Biochemist: The target is D,D-heptose 1,7-bisphosphate phosphatase from Bacteroidota: MKLFNGLKCLFLDRDGVINIEKENAYILNKHEFVLYENTIEAFQIFKTHFDKIFVVTNQRGIGKGLMSHEDLHDIHHHLQEQLQKKNCQIDQFYYAPDLDDYAELRKPNIGMGLKAKEDFPQIEFQKSVMVGNNLSDMQFGKQLGMKTIFLTTTQALPLHTDSINEHYPTLYDFANSL

The starting design is a 63-residue minibinder: MIRFEYVDSDNAHDRARTLALLDPDAERATYEGHDLLLVEDGDGTRWAYAEDEVPGLVYQVHR

This is the structural model for those sequences.
Amino acid sequence: MKLFNGLKCLFLDRDGVINIEKENAYILNKHEFVLYENTIEAFQIFKTHFDKIFVVTNQRGIGKGLMSHEDLHDIHHHLQEQLQKKNCQIDQFYYAPDLDDYAELRKPNIGMGLKAKEDFPQIEFQKSVMVGNNLSDMQFGKQLGMKTIFLTTTQALPLHTDSINEHYPTLYDFANSL
Amino acid sequence: MIRFEYVDSDNAHDRARTLALLDPDAERATYEGHDLLLVEDGDGTRWAYAEDEVPGLVYQVHR
Repeated sequence: MKLFNGLKCLFLDRDGVINIEKENAYILNKHEFVLYENTIEAFQIFKTHFDKIFVVTNQRGIGKGLMSHEDLHDIHHHLQEQLQKKNCQIDQFYYAPDLDDYAELRKPNIGMGLKAKEDFPQIEFQKSVMVGNNLSDMQFGKQLGMKTIFLTTTQALPLHTDSINEHYPTLYDFANSL
Repeated sequence: MIRFEYVDSDNAHDRARTLALLDPDAERATYEGHDLLLVEDGDGTRWAYAEDEVPGLVYQVHR
């Protein structure tokens, strides 16, 4: 039992981090879900550096009635299958289905991080990392006390970088920096 | 001549909202009865964000 050793965890946004963002639209099914190049290779590196890997994703498409919870689970199951074929995995998927901009689960609010802590009480956020491509991801990570990594996959580095600790062009570039 | 294109994308909305929250001098416009904050991201794409009126409402702005 590792009573005094906290878990060093990786928290990942999904769209624009793991999968290519569908410009000005929602990813509604697994056929629209396309990984960035070298994403699986990034996960193989992460497996050797982190105790747990989580997804934390805002999914307003559910609250808008564009997709169901089961549709989202199908997408995430599809992703997990691809990872498991290469001996890596995501330990838990967290999502905010809410229509409301201010819902506690919706980033930058920390509800999904608190859920992860409930499921894995030994998480040490101060040893953990949040990776995203929007300032809401950086604010989410900062509020929990995580190191924040910004990816420039979908936008240039914002002018207001107080919440950003490091930045990289892609998830794979971040993985190679470890 | 400014044109507004409705965009049904949570990622676009999140980007526009975040930019608006960080820009206290953001220009305002009115379109279809909505009060909008005009913002521009780092690659020059322009957005119009509707604060607190319709959840998820965002437009791409064209000149």

Where does it sit on the target?

Structural biologist: All structures and binding outcomes here are computed, with no experiment behind them. The binder lays its first helix and the preceding loop across a largely polar site made mostly of loops. Binder D8 and D10 form salt bridges with a basic patch, target K64, R60 and R106. Along the helix, binder N11, H13 and D14 hydrogen-bond to target E21, R60 and S136, respectively, while binder R17 and T18 rest against target Y102 and L135.

Biochemist: Let's call the best design so far the parent. What does D52L do to it?

Structural biologist: It is predicted to be tolerated, with no real change, so the parent stays. In this binder loop, aspartate hydrogen-bonds to target Y102, whereas leucine packs against it. Tyrosine offers both a hydroxyl and an aromatic ring, so the trade may be about even.

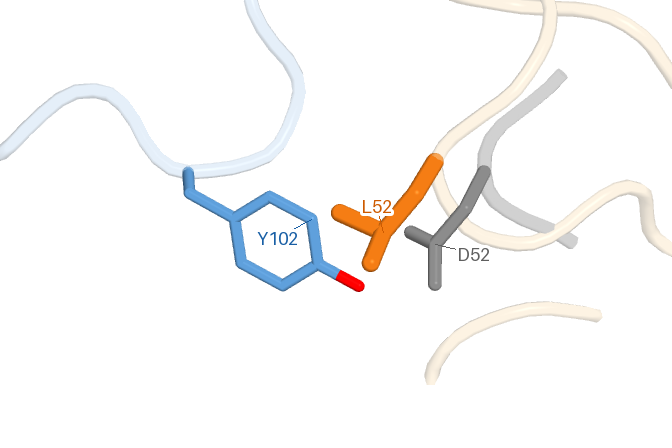
D52L beside target Y102, with the old side chain gray, the new one orange and target residues blue. The close-ups each come from a single predicted structure, whose polar contacts are dashed; some don't hold up in repeat predictions, and the text doesn't count them.

Biochemist: And D52N?

Structural biologist: Computed binding is about the same, and we keep D52. Asparagine preserves the hydrogen bond to target Y102, which suggests that the negative charge contributes little here.

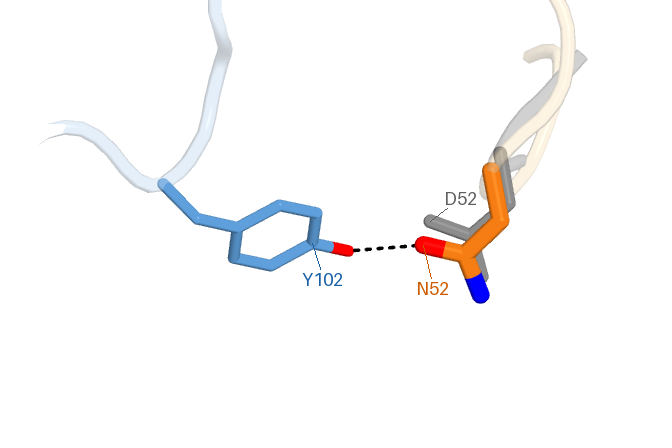
D52N beside target Y102.

Biochemist: What about G42A, in another loop?

Structural biologist: Computed binding goes up, and this becomes the parent. Glycine only grazes target A156, but alanine's methyl group rests against it. Next door, binder D43 gains a hydrogen bond to the backbone of that same target residue. The methyl may fill a small gap while steadying a flexible loop.

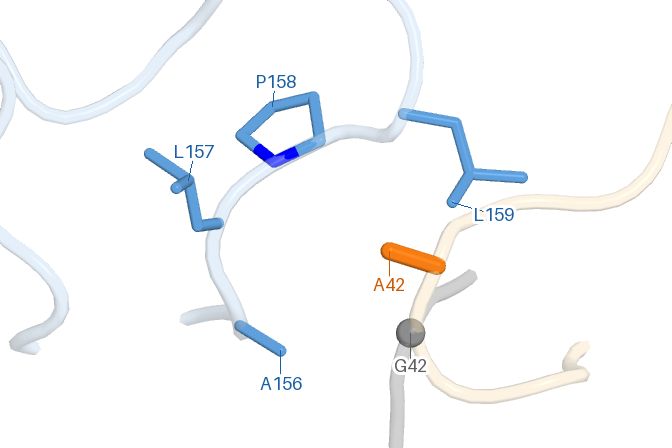
G42A with target A156, L157, P158 and L159.

Biochemist: What happens with A42I?

Structural biologist: Predicted binding is far weaker, so alanine stays. The variant cannot be placed reliably on the target, leaving no new contacts to interpret. My inference is that bulky, branched isoleucine doesn't fit where a methyl meets target A156.

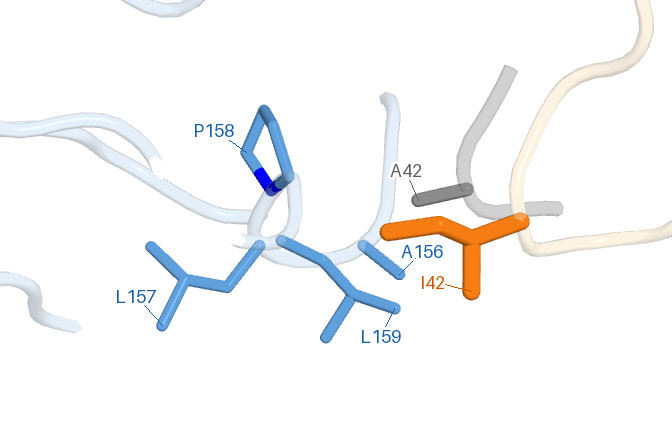
A42I with target A156, L157, P158 and L159.

Biochemist: And the neighboring mutation, D43N?

Structural biologist: That is predicted to be advantageous, and it joins A42 in the parent. Asparagine keeps the hydrogen bond to the backbone of target A156, adds one to the backbone of target T154, and lies against target Q155. Its amide can donate as well as accept hydrogen bonds, which probably suits exposed backbone better than a carboxylate that only accepts.

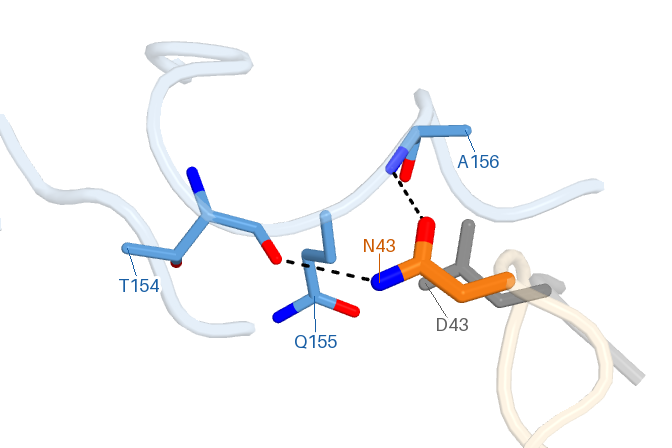
D43N with target T154, Q155 and A156.

Biochemist: How does S9L fare, just before the first helix?

Structural biologist: It is expected to hurt badly and is dropped. Leucine lies against target N24, as serine does, but binder V7 loses its contact there. Elsewhere, binder R15 and R17 gain hydrogen bonds to the backbones of target T154 and D101, and binder A42 reaches target P158. Those contacts don't readily explain so large a loss.

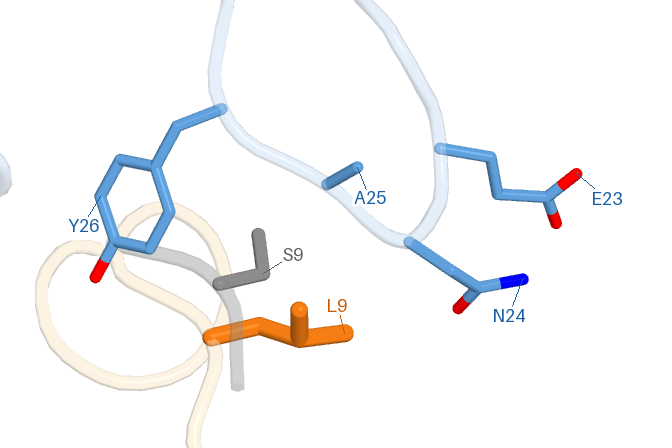
S9L with target E23, N24, A25 and Y26.

Biochemist: What about S9T?

Structural biologist: Computed binding goes down sharply, and serine stays. Threonine touches target A25 as well as N24, and binder V7 again loses target N24. Binder D10 and H13 add contacts with target R60, while binder D14 trades its hydrogen bond to target S136 for a salt bridge with target R106. Threonine retains a hydroxyl, so added bulk disturbing the loop is a plausible explanation for both replacements.

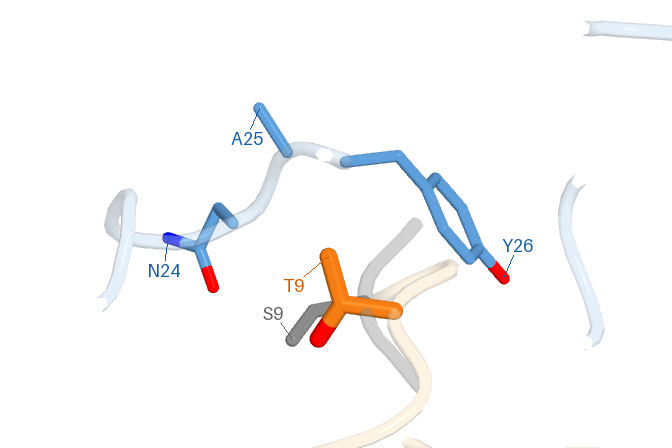
S9T with target N24, A25 and Y26.

Biochemist: What does Y6W do in the first strand?

Structural biologist: Predicted binding is essentially unchanged, as is the parent. Tyrosine only brushes target K64, and tryptophan finds no lasting contact, so the larger ring seems to add nothing at this edge of the interface.

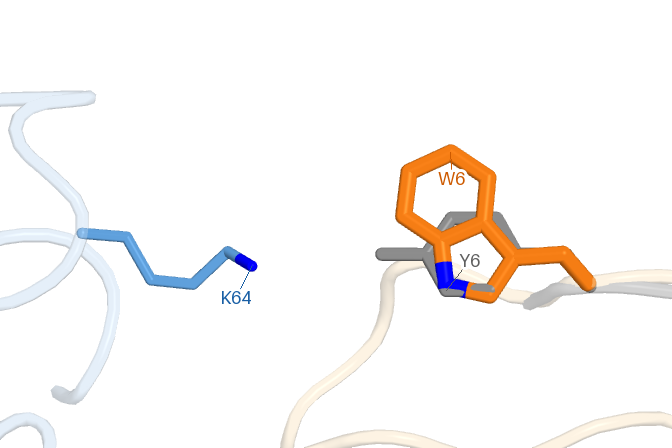
Y6W near target K64.

Biochemist: And V7D, in the loop that follows?

Structural biologist: It is predicted to be tolerated, without a gain, so valine stays. Aspartate gives up valine's packing against target N24. Binder D8 takes over the salt bridge to target R60 from binder D10, binder H13 gains contacts with target R60 and D101, and some packing by binder D10 and N11 disappears. The gains and losses may cancel. It also suggests that losing the V7 contact cannot alone explain the position 9 results.

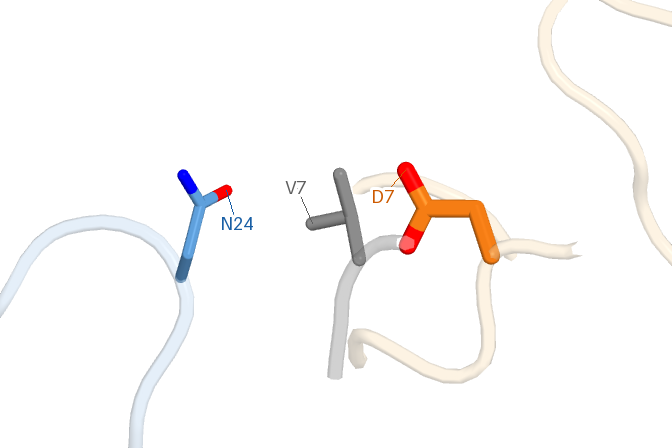
V7D near target N24.

Biochemist: What does A42I do now that the parent carries N43?

Structural biologist: It is again predicted to be very damaging and is discarded. Alanine fits against target A156, while the isoleucine variant has no dependable bound arrangement. The neighboring asparagine apparently doesn't make the extra bulk acceptable.

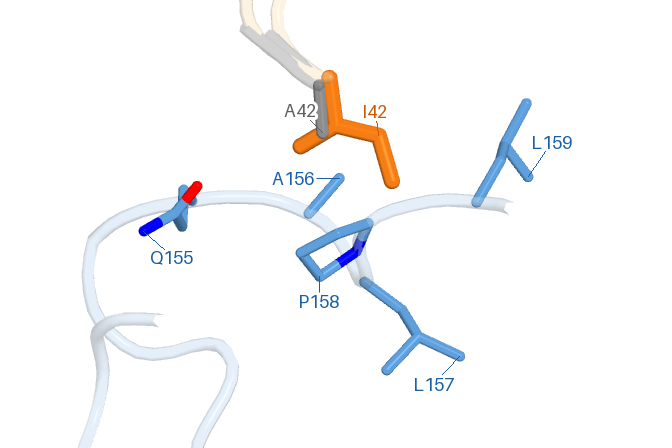
A42I overlaid on the parent's pose, with target Q155 through L159.

Biochemist: How about Y6R/R15L/N43D together?

Structural biologist: The combination is predicted to weaken binding greatly, and none of it is kept. Binder R6 brings a positive charge close to target K64. In the helix, binder L15 keeps arginine's contact with target Q155 and adds target L135. Binder D43 loses the hydrogen bond to the backbone of target T154. Elsewhere, binder N11 and H13 gain bonds to target N134 and D101, while binder D14 loses target S136. Charge repulsion and the reversal of D43N are reasonable suspects, but this variant cannot apportion the loss.

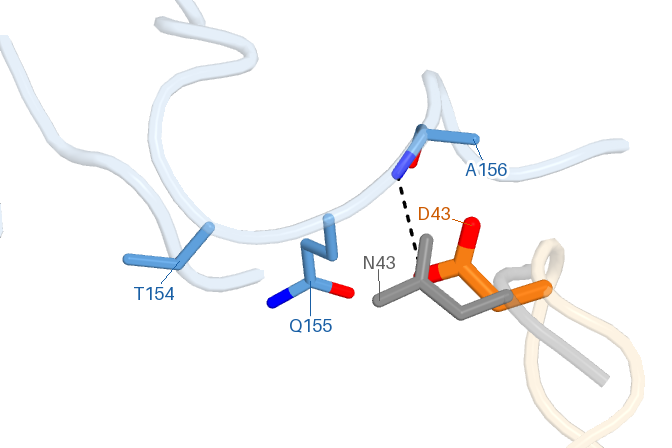
N43D with target T154, Q155 and A156.

Biochemist: What happens with D8S?

Structural biologist: Predicted binding is much weaker, so the parent keeps D8. This loop aspartate forms a salt bridge with target K64, whereas serine makes a main-chain hydrogen bond with the backbone of target A25. Binder G56 also loses its backbone hydrogen bond to target D101. A neutral residue seems a poor substitute for an acid facing the basic patch.

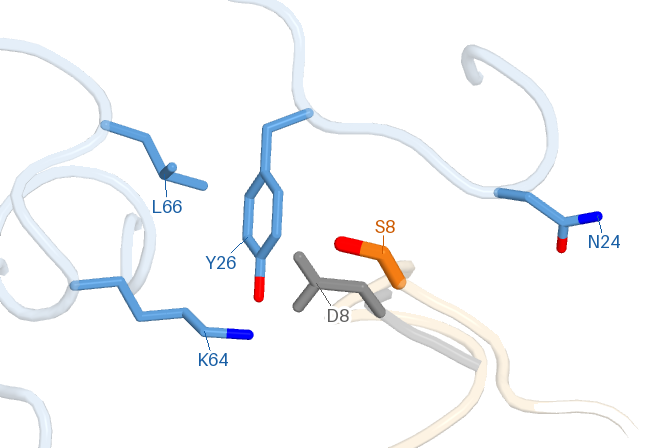
D8S with target N24, Y26, K64 and L66.

Biochemist: And H13K, in the first helix?

Structural biologist: Computed binding goes down steeply, and histidine stays. It hydrogen-bonds to target R60 in the parent, while the lysine variant yields no trustworthy complex. A positive charge near target R60 and R106 could be repelled, though I am inferring that from the parent's structure.

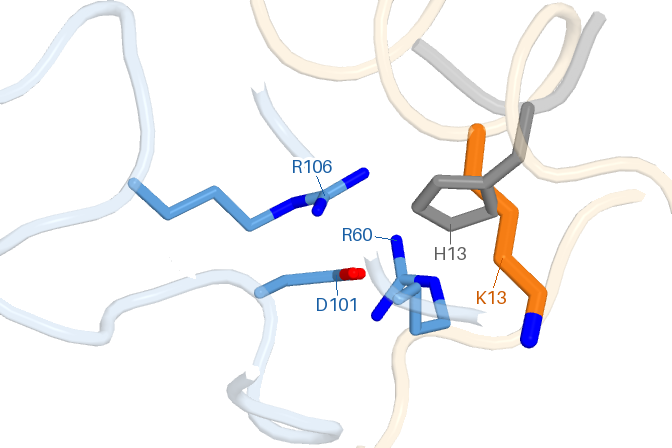
H13K with target R60, D101 and R106.

Biochemist: What does N11Q do?

Structural biologist: It is expected to hurt and isn't carried forward. Glutamine still lies against target E21 but loses asparagine's hydrogen bond to it. Binder D10 also stops packing against target R60, although binder D8 gains a bond to target Y26 and binder H13 adds contacts with target R60 and D101. The extra methylene may put the amide out of position at this point on the helix.

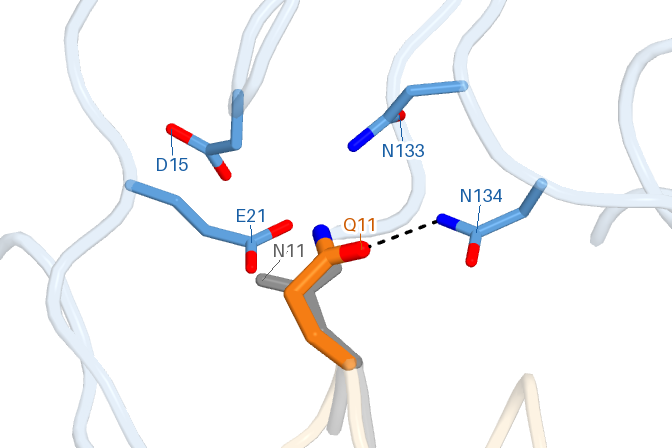
N11Q with target D15, E21, N133 and N134.

Biochemist: What about A12D/D14N/L22S, all in that helix?

Structural biologist: Together they are predicted to be highly damaging, so the parent stands. Binder position 12 skims target N24 before and after. Binder N14 keeps the hydrogen bond to target S136 but lacks aspartate's charge, and binder S22 keeps a faint contact with target Q139 while losing one with target L135. Binder R17 gains a salt bridge with target D101, binder V54 meets target D100, and binder V7 leaves target N24. These shifts don't clearly explain the drop, and no single mutation can be blamed.

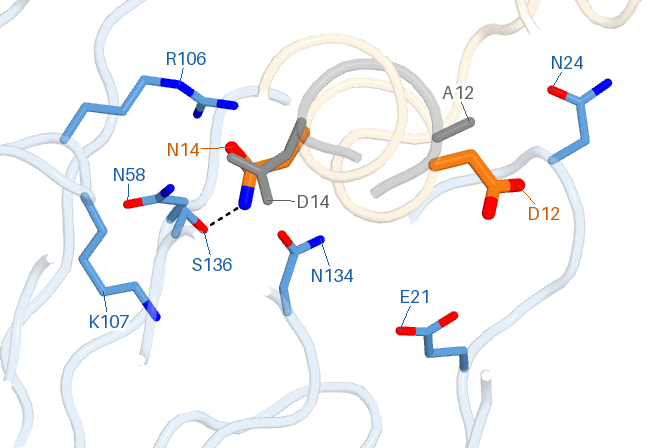
D14N and A12D with target E21, N24, N58, R106, K107, N134 and S136.

Biochemist: How does D10W fare?

Structural biologist: It is predicted to weaken binding severely and is rejected. At the start of the helix, binder D10 nestles against target Y26 and forms salt bridges with target R60 and R106. With tryptophan, no convincing placement emerges. Removing the charge and inserting a large ring probably spoils both the charge pairing and the fit.

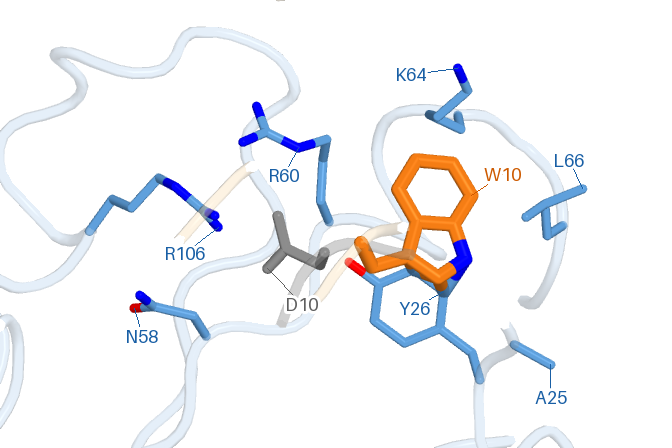
D10W with target Y26, N58, R60, K64 and R106.

Biochemist: And N11D/L21E/G56A?

Structural biologist: Predicted binding is far stronger, and this becomes the parent. Binder D11 stays against target E21 but now hydrogen-bonds to target N134 instead. At binder position 21 in the helix, leucine has no stable contact, and glutamate just reaches target Y102. In a loop, binder A56 loses glycine's backbone hydrogen bond to target D101 and only lightly touches target R60 and D101.

Meanwhile, binder D8 gains packing and a hydrogen bond with target Y26, plus a salt bridge with target R60. Binder D10 loses its own bridge to that arginine, and binder D14 loses its bond to target S136. The reorganized network may account for the gain, despite the like charges of binder D11 and target E21 sitting close together. None of these mutations appears alone, so none can take the credit.

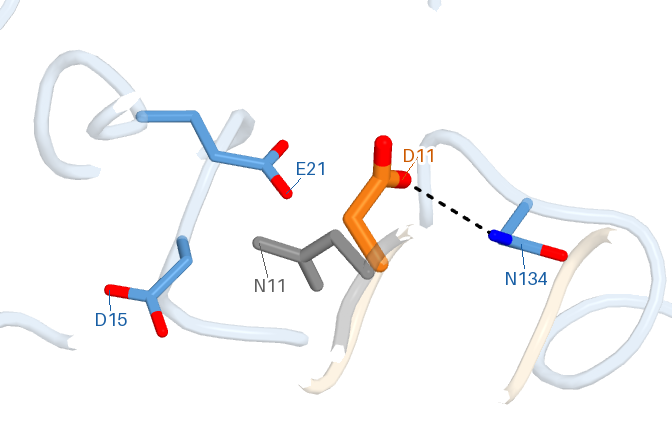
N11D with target D15, E21 and N134.

Biochemist: Which design comes out best overall?

Structural biologist: That one, whose predicted binding is far stronger than the starting design's. It carries N11D/L21E/G42A/D43N/G56A, and its interface is modelled with confidence.

Its sequence is: MIRFEYVDSDDAHDRARTLAELDPDAERATYEGHDLLLVEDANGTRWAYAEDEVPALVYQVHR

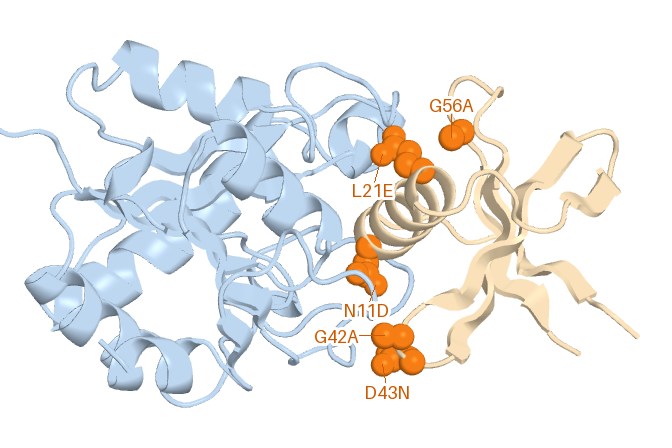
The whole final complex, with the target pale blue, the binder pale orange and side chains that differ from the start as orange spheres.

Biochemist: So what does this target want from a binder?

Structural biologist: The predictions favor acids facing its basic patch. In the final model, binder D8 pairs with target R60 and K64, and binder D10 and D14 pair with target R106. Binder H13 hydrogen-bonds to target R60 and D101, while binder R15, R17 and T18 extend the helix's contact to target Q155, Y102 and L135. Along target T154 to A156, they favor a small alanine at binder position 42 and an amide that bonds to the backbone at 43. They also favor serine at binder position 9 and probably a short polar residue at 11, with N11D/L21E/G56A supported only as a set.

Binder positions 6, 7 and 52 tolerate the single mutations tried. The predictions argue against larger side chains at binder positions 9 and 42, removing the acids at 8 and 10, lengthening the amide at 11, and putting lysine at 13 beside the target's arginines.